Mutational analysis of a minibinder against an FHA domain-containing protein

The target is an FHA domain-containing protein from unclassified Cyanobacteriota.

Target sequence: MITVTLLHPTQPVTVQTWSFDTKLTIAIGRATENDVVIYSPVVSRHHVEIQFTQTYWNLVNLGTNGTYIDGKLIQEISVTDGLIVRLARTGPRIQIYLDRPVETTPPLTLADWYNPPFGEGVTVSFEQ

Starting binder sequence: QFYYYFDFDNPNLSLEQKIINYKYGLKMYVESLEYYIKKGELSEKEIKEVKEDILEKYEKYLKLIKEAQ

Co-folded model of the target and the binder:
């Protein structure tokens, strides 16, 4: 089991969570055919792929703007539990969890779009 | 603002929720494109690709509106 979370750009909160029980390859990018779809202009249509090898998860950059860990460009890395990567140098961050339960964030409701939970007109916060 | 999360095709959304999701998701997508253009962080090719993606989403939005009538 592998879990991918999209991190809020400025606050220590999770925006969205995807959990995969049986998939051995997770595609991440801007294109809608990915398993994790992230709508950022700096994210490639097919940006990152996370592949289960025989014994570990491997993350591979496919994106033209690169993938970064602590500001350093990477091409390929073994995934450790809680690994954070940034898609493009200034793009979104994702966090990867291995083989443990992660609380899911409920989808946005109509009310959330019209009446943000907190900090109205600033950023969307998902404290509920 | 969330520039990155727009669950356009969530199967658990009602038709009305999908329409609202598309409307505000497209607004935020356009705003994020403008942001990165101003920062000079996108090539002309990337700008063209994102504009095409936005247009595709807008066409789907129009189809959802017709479906709801």
């Amino acid at each position: 089991m592998i879990t991918v979370t999209l991190l809020h750009p400025t606050q220590p909160v999770t925006v969205q969570t995807w959990s995969f029980d049986t998939k051995l390859t997770i595609a991440i990018g801007r294109a809608t055919e990915n398993d994790v779809v992230i709508y950022s202009p700096v994210v490639s249509r097919h940006h990152v792929e996370i592949q289960f090898t025989q014994t570990y998860w491997n993350l591979v950059n496919l994106g033209t703007n690169g993938t970064y860990i602590d500001g350093k460009l990477i091409q390929e890395i073994s995934v450790t539990d809680g690994l954070i990567v940034r898609l493009a140098r200034t793009g979104p961050r994702i966090q990867i969890y291995l083989d443990r339960p992660v609380e899911t964030t409920p989808p946005l409701t109509l009310a959330d779009w019209y009446n943000p939970p907190f900090g109205e007109g600033v950023t969307v916060s998902f404290e509920q | 603002q969330f520039y990155y999360y727009f669950d356009f095709d969530n199967p658990n959304l009602s038709l009305e929720q999908k329409i609202i999701n598309y409307k505000y998701g497209l607004k935020m997508y356009v705003e994020s494109l403008e942001y990165y253009i101003k920062k000079g962080e996108l090539s002309e090719k990337e700008i063209k690709e994102v504009k095409e993606d936005i247009l595709e989403k807008y066409e789907k939005y129009l189809k959802l509106i017709k479906e709801a009538q």

All structures and effects reported here are computed predictions that no experiment has verified.

Trial 1. Mutating the binder from Y to A at position 5 and L to A at position 42 reduces predicted binding, so the starting design remains the reference. Loop residue Y5 lies against target V15 and Q16 and hydrogen bonds to the latter; alanine touches target L6, Q16 and W18 without that bond. Shortening binder L42 removes its hydrophobic contact with target P41 and V42. Either loss could account for the decline.

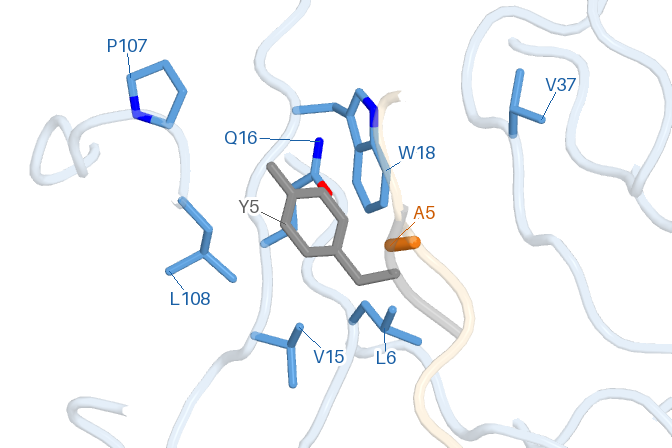
Y to A at position 5, with the old side chain gray, the new one orange and target residues, including V15 and Q16, blue. In every panel, a dashed line is a polar contact in that particular model; the text goes by what most predictions agree on, which may be fewer bonds.

Trial 2. F to A at position 2, E to F at position 16 and I to V at position 20 are together predicted to be neutral and are not kept. The binder shifts, and loop position 2 leaves target F126 and only grazes target P117. In helix 1, binder F16 finds no lasting partner, while position 20 trades target L110 for W113, perhaps replacing one hydrophobic contact with a comparable one.

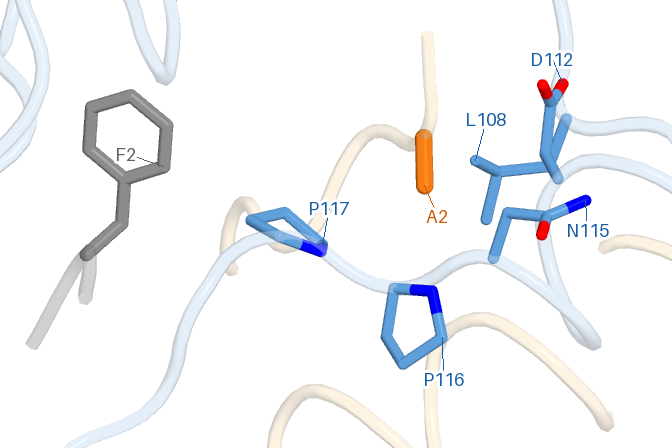
F to A at position 2 near target P116 and P117, with the old binder superimposed on the new pose.

Trial 3. With F to P at position 2 and Y to E at position 29, predicted binding is reduced and the reference stands. Binder position 2 gives up target F126 for a glancing contact with target P9. In helix 1, E29 still meets target Y39 but no longer P41, plausibly because a carboxylate covers these rings less well than tyrosine does. The repositioned binder gains a salt bridge from D53 to target R45, which evidently does not compensate.

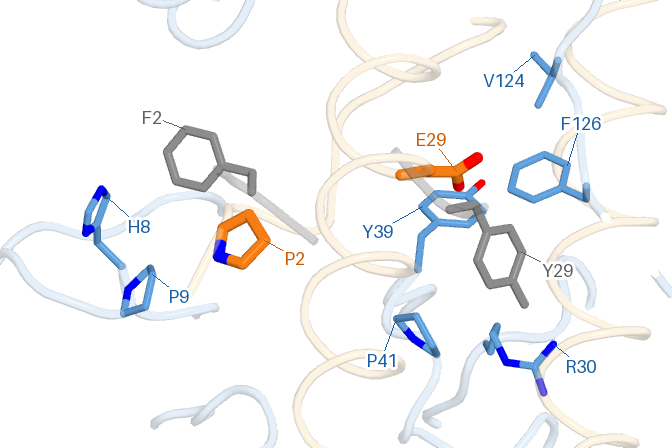
F to P at position 2 and Y to E at position 29, with target P9, Y39, P41 and F126.

Trial 4. Y to D at position 5, F to P at position 8 and E to K at position 49 are predicted to be strongly deleterious and are discarded. The variant cannot be placed reliably, so any explanation rests on the old contacts. Binder Y5 and F8 provide aromatic packing, the former on target V15 and Q16 and the latter on target Y39. Binder E49 forms a salt bridge with target R30, which lysine would probably repel.

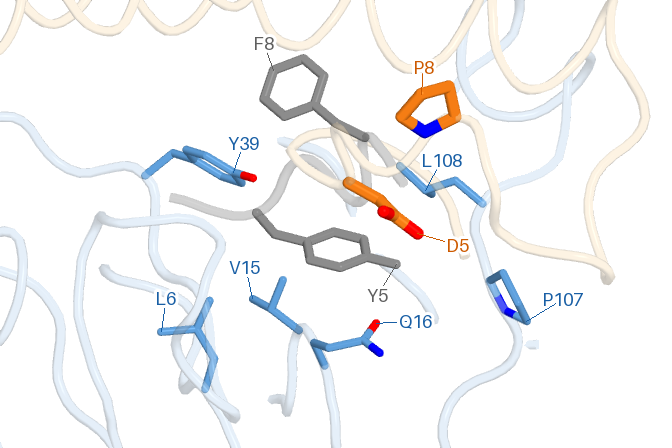
Y to D at position 5 and F to P at position 8, overlaid on the reference pose beside target V15, Q16 and Y39.

Trial 5. F to E at position 6 and E to D at position 41 leave predicted binding unchanged, and the reference is retained. Binder F6 only brushes target Y39, whereas E6 rests against target V37 and forms a backbone hydrogen bond with it. The shorter acid at loop position 41 preserves the hydrogen bond to target T90. The binder also moves, bringing Y24 onto target L110 and M28 onto target W113, without net benefit.

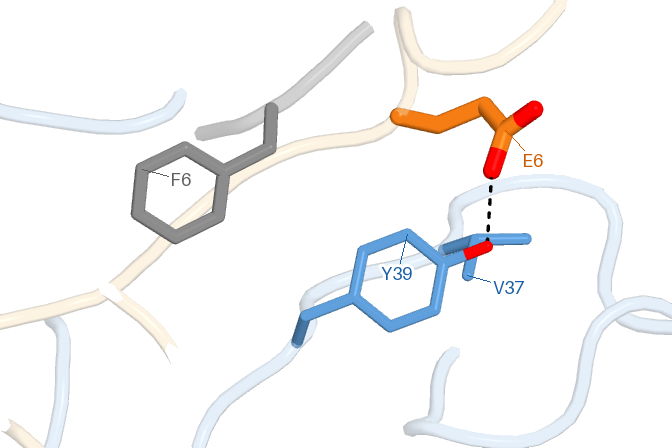
F to E at position 6 with target V37 and Y39, the old binder superimposed on the new pose.

Trial 6. Combining Y to F at position 3, F to I at position 8 and Y to N at position 36 greatly reduces predicted binding, and none is kept. No dependable bound arrangement emerges. In the reference, binder Y3 skims target Y39 and binder F8 presses against it, while Y36 in helix 1 covers target P41 and V42 and hydrogen bonds to the target T90 backbone. Asparagine is probably too short for both jobs, although its effect is not isolated.

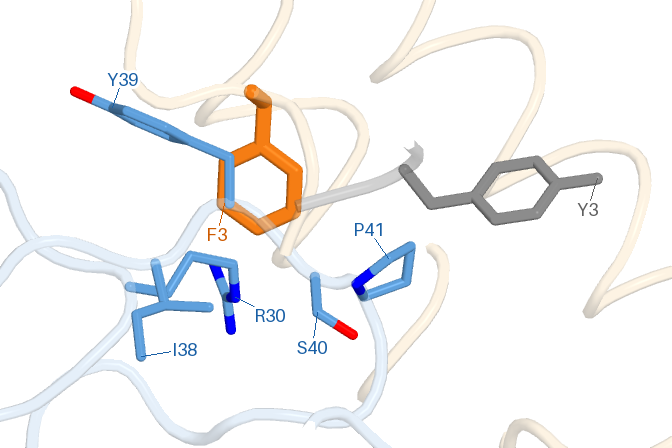
Y to F at position 3, overlaid on the reference pose near target Y39, S40 and P41.

Trial 7. Y to A at position 3, M to P at position 28 and L to D at position 33 are predicted to be highly deleterious and are rejected. The binder's placement becomes uncertain. Its original Y3 and M28 have little contact with the target, but proline at position 28 may disrupt helix 1. Aspartate at position 33 also puts a charge where leucine meets the nonpolar ring of target P41.

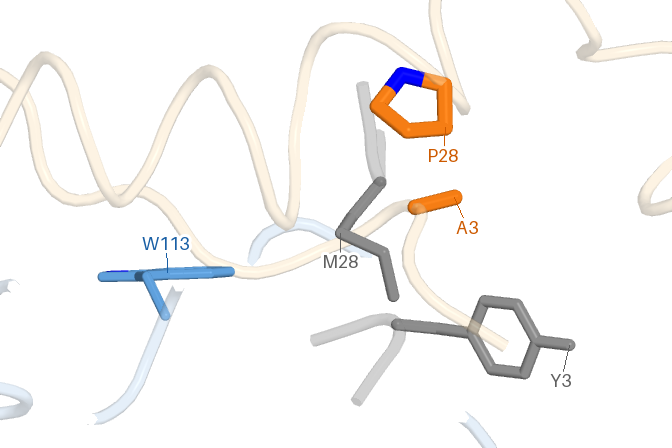
Y to A at position 3 and M to P at position 28, overlaid on the reference pose with target W113.

Trial 8. After F to W at position 2 and L to V at position 33, predicted binding is sharply reduced, leaving the reference in place. Again the complex cannot be modelled with confidence. Tryptophan may fit poorly where binder F2 meets target F126. Alternatively, valine, which is shorter than leucine and less favorable in a helix, may fail to reach target P41.

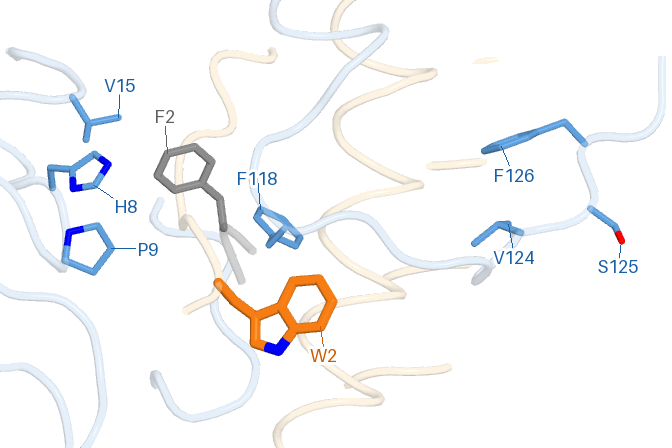
F to W at position 2, with target H8, P9, V124 and F126.

Trial 9. F to P at position 2, Y to F at position 29 and L to F at position 33 are predicted to be neutral and are not adopted. Binder P2 has no stable contact, but F29 lies against target R30, Y39, S40 and P41, and binder F33 stays on target P41. The hydroxyl at position 29 thus appears dispensable. As the binder moves, its E49 and V50 lose target R30, possibly offset by its D53 pairing with target R45 and its Y24 reaching target F126.

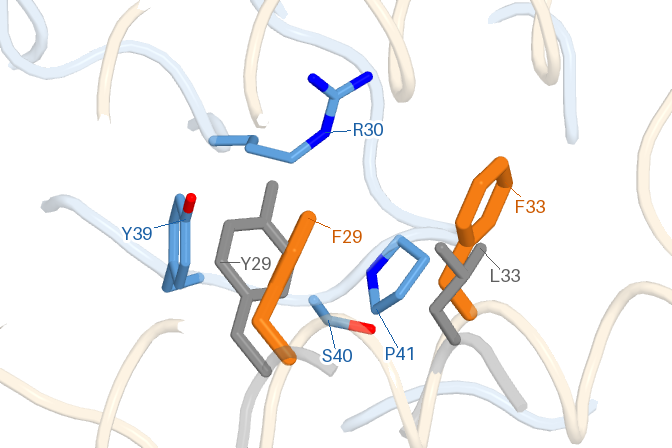
Y to F at position 29 and L to F at position 33, with target R30, Y39, S40 and P41.

Trial 10. With F to P at position 2, Y to H at position 3 and F to I at position 6, predicted binding is greatly improved, and this variant becomes the reference. Binder I6 settles against target Y39, which F6 only brushed, while binder P2 grazes target P9 and H3 has no steady partner. The pose adjusts, bringing binder Y4 onto target P9 and binder K27 onto target V122. Because the same proline accompanies no gain in trials 3 and 9, better hydrophobic packing by I6 is a plausible, though unisolated, contributor.

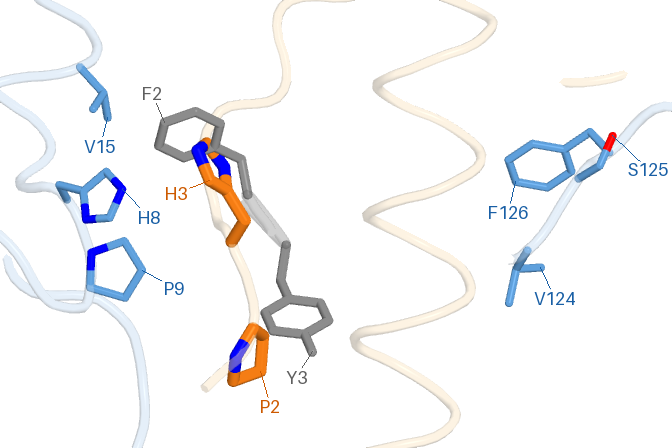
Y to H at position 3 and F to P at position 2, with target H8, P9, V15 and F126.

Trial 11. Q to P at position 1 and M to E at position 28 are predicted to be beneficial, and both enter the reference. Binder P1 touches target T10 just as glutamine did, and helix position 28 has no persistent target contact before or after. The contacts do not explain the gain.

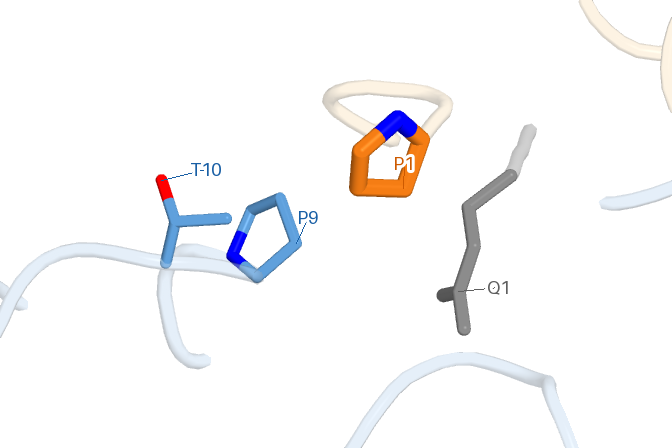
Q to P at position 1, with target P9 and T10.

Trial 12. L to F at position 26, L to M at position 33 and V to H at position 50 strongly reduce predicted binding and are dropped. Binder F26 stays off the target, and M33 keeps target P41. In helix 2, H50 retains target R30 and P41 and adds a hydrogen bond to the P41 backbone. However, the binder shifts and, despite new packing elsewhere, loses the contacts of I6 with target Y39, E46 with target N65 and E49 with target R30. The bulkier histidine may be displacing helix 2.

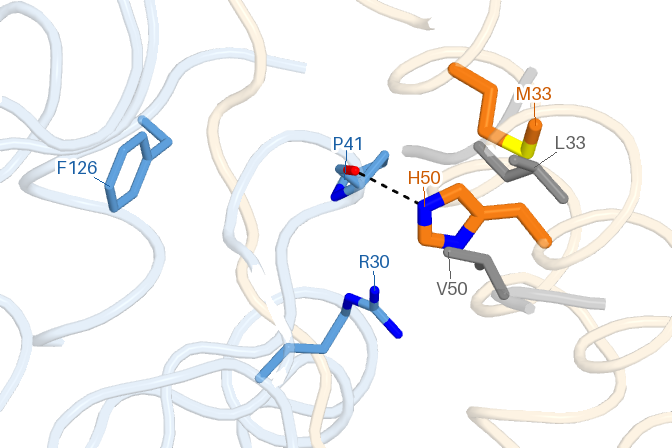
V to H at position 50 and L to M at position 33, with target R30, P41 and F126.

Trial 13. For V to T at position 30, E to I at position 56 and K to E at position 63, predicted binding is unchanged, as is the reference. The pose moves and binder position 30 loses target F126, suggesting that this contact matters little. Positions 56 and 63 in helix 2 do not steadily engage the target in either design.

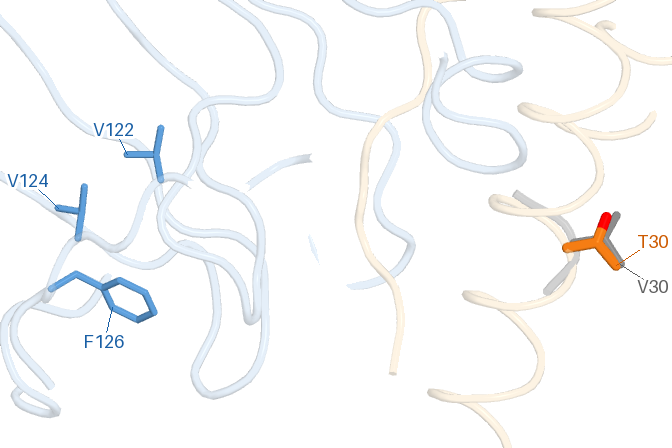
V to T at position 30, with target V122, V124 and F126.

Trial 14. Y to V at position 4, L to F at position 33 and I to H at position 37 are predicted to be strongly deleterious and are not retained. Binder Y4 spans target P9, S40 and P92, whereas valine merely skims target V15. In the altered pose, binder F33 meets target F126 instead of P41, and binder H37 stays out of contact. Since F33 is tolerated in trial 9, albeit in another background, loss of the Y4 ring is the likelier cause.

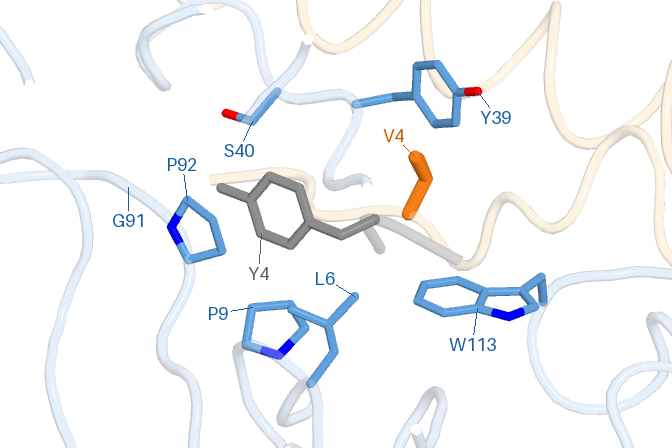
Y to V at position 4, with target P9, S40 and P92.

Trial 15. With L to F at position 26, E to K at position 41 and K to R at position 57, predicted binding is greatly reduced, and the reference holds. Binder K41 loses the hydrogen bond and packing with target T90, and binder Y24 leaves target Y114. Gains, including a hydrogen bond from binder R57 to target Y39, do not compensate. The charge reversal may be responsible, but binder F26, which lacks target contacts yet also accompanies the decline in trial 12, could disturb the fold.

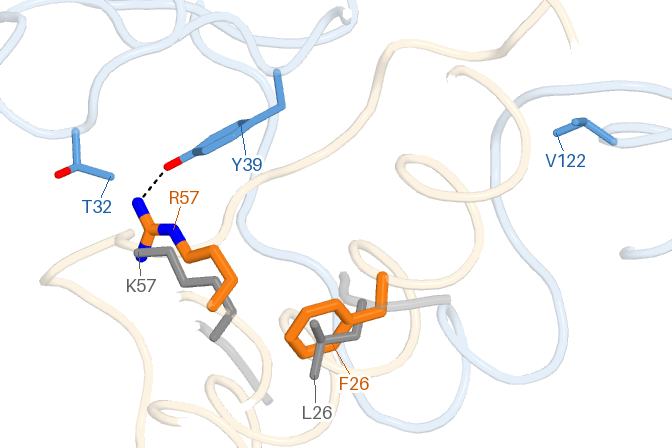
K to R at position 57 and L to F at position 26, with target T32, Y39 and V122.

Trial 16. Y to I at position 5 and Y to N at position 58 are predicted to be deleterious and are set aside. Binder position 5 abandons target V15 and W113 for Y39, from which binder I6 disengages. As in trial 1, a smaller side chain seems a poor substitute for this tyrosine. Position 58 has no stable target contact, although an effect on helix 2 cannot be excluded.

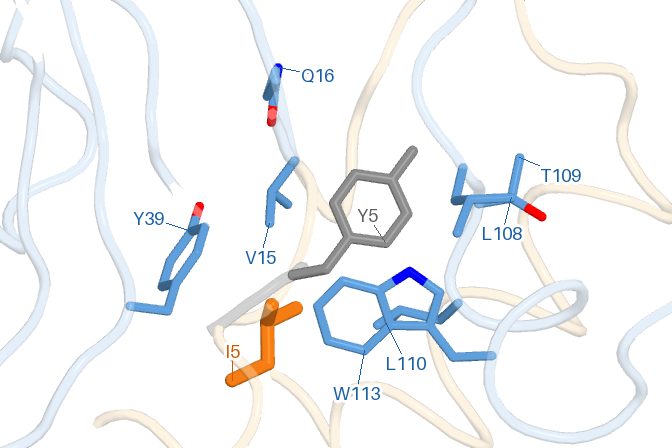
Y to I at position 5, with target V15, Y39 and W113.

Trial 17. N to H at position 21, E to K at position 59 and K to E at position 60 improve predicted binding and are carried forward. In helix 1, H21 rests on target L110, which asparagine scarcely reached. Positions 59 and 60 remain out of contact, while binder D9 gains target Y39 and binder D53 forms a salt bridge with target R45. The histidine ring may help by extending the packing, but indirect effects of the exchanged charges are also possible.

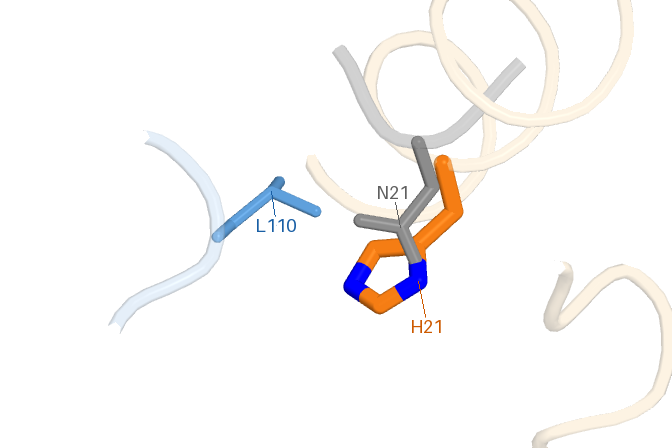
N to H at position 21, with target L110.

The best design combines the mutations of trials 10, 11 and 17. Its interface is modelled with confidence, and its predicted binding is greatly improved over the start.

Final binder sequence: PPHYYIDFDNPNLSLEQKIIHYKYGLKEYVESLEYYIKKGELSEKEIKEVKEDILEKYKEYLKLIKEAQ

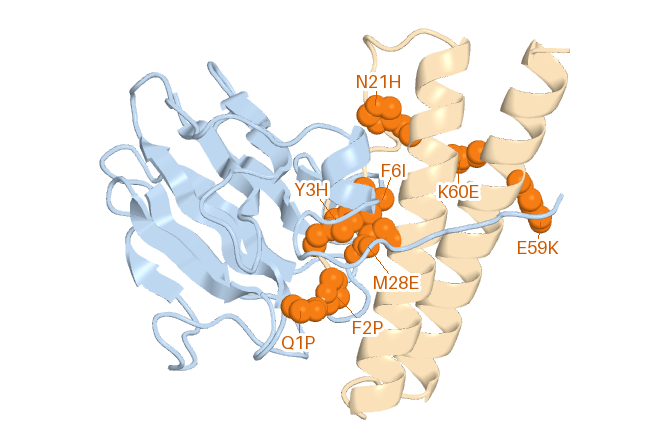
The final complex, with the target pale blue, the binder pale orange and side chains that differ from the start as orange spheres.

The predictions favor a binder that covers target Y39, P41 and V42 with aromatic and aliphatic side chains, although no mutation is tested alone. Binder I6, F8 and an aromatic ring at position 29 gather around target Y39, while binder L33, Y36, L42 and a compact V50 surround target P41. Tyrosines are favored at binder position 4, against target P9, S40 and P92, and at position 5, against target V15, Q16, L110 and W113. Binder H3, I20, H21 and Y24 extend the packing over the target's helical L110, W113 and Y114.

Around this core, the predictions favor acidic binder residues: E or D at position 41 for target T90, E46 for target N65, E49 for target R30, and D53 for target R30 and R45. They disfavor combinations that shrink binder Y4, Y5, Y36 or L42, put charge at position 29 or 33, reverse the charge at 41 or 49, add bulk at 26 or 50, or place proline within helix 1. An extra hydrogen bond or salt bridge is not expected to make up for disrupting the established contacts.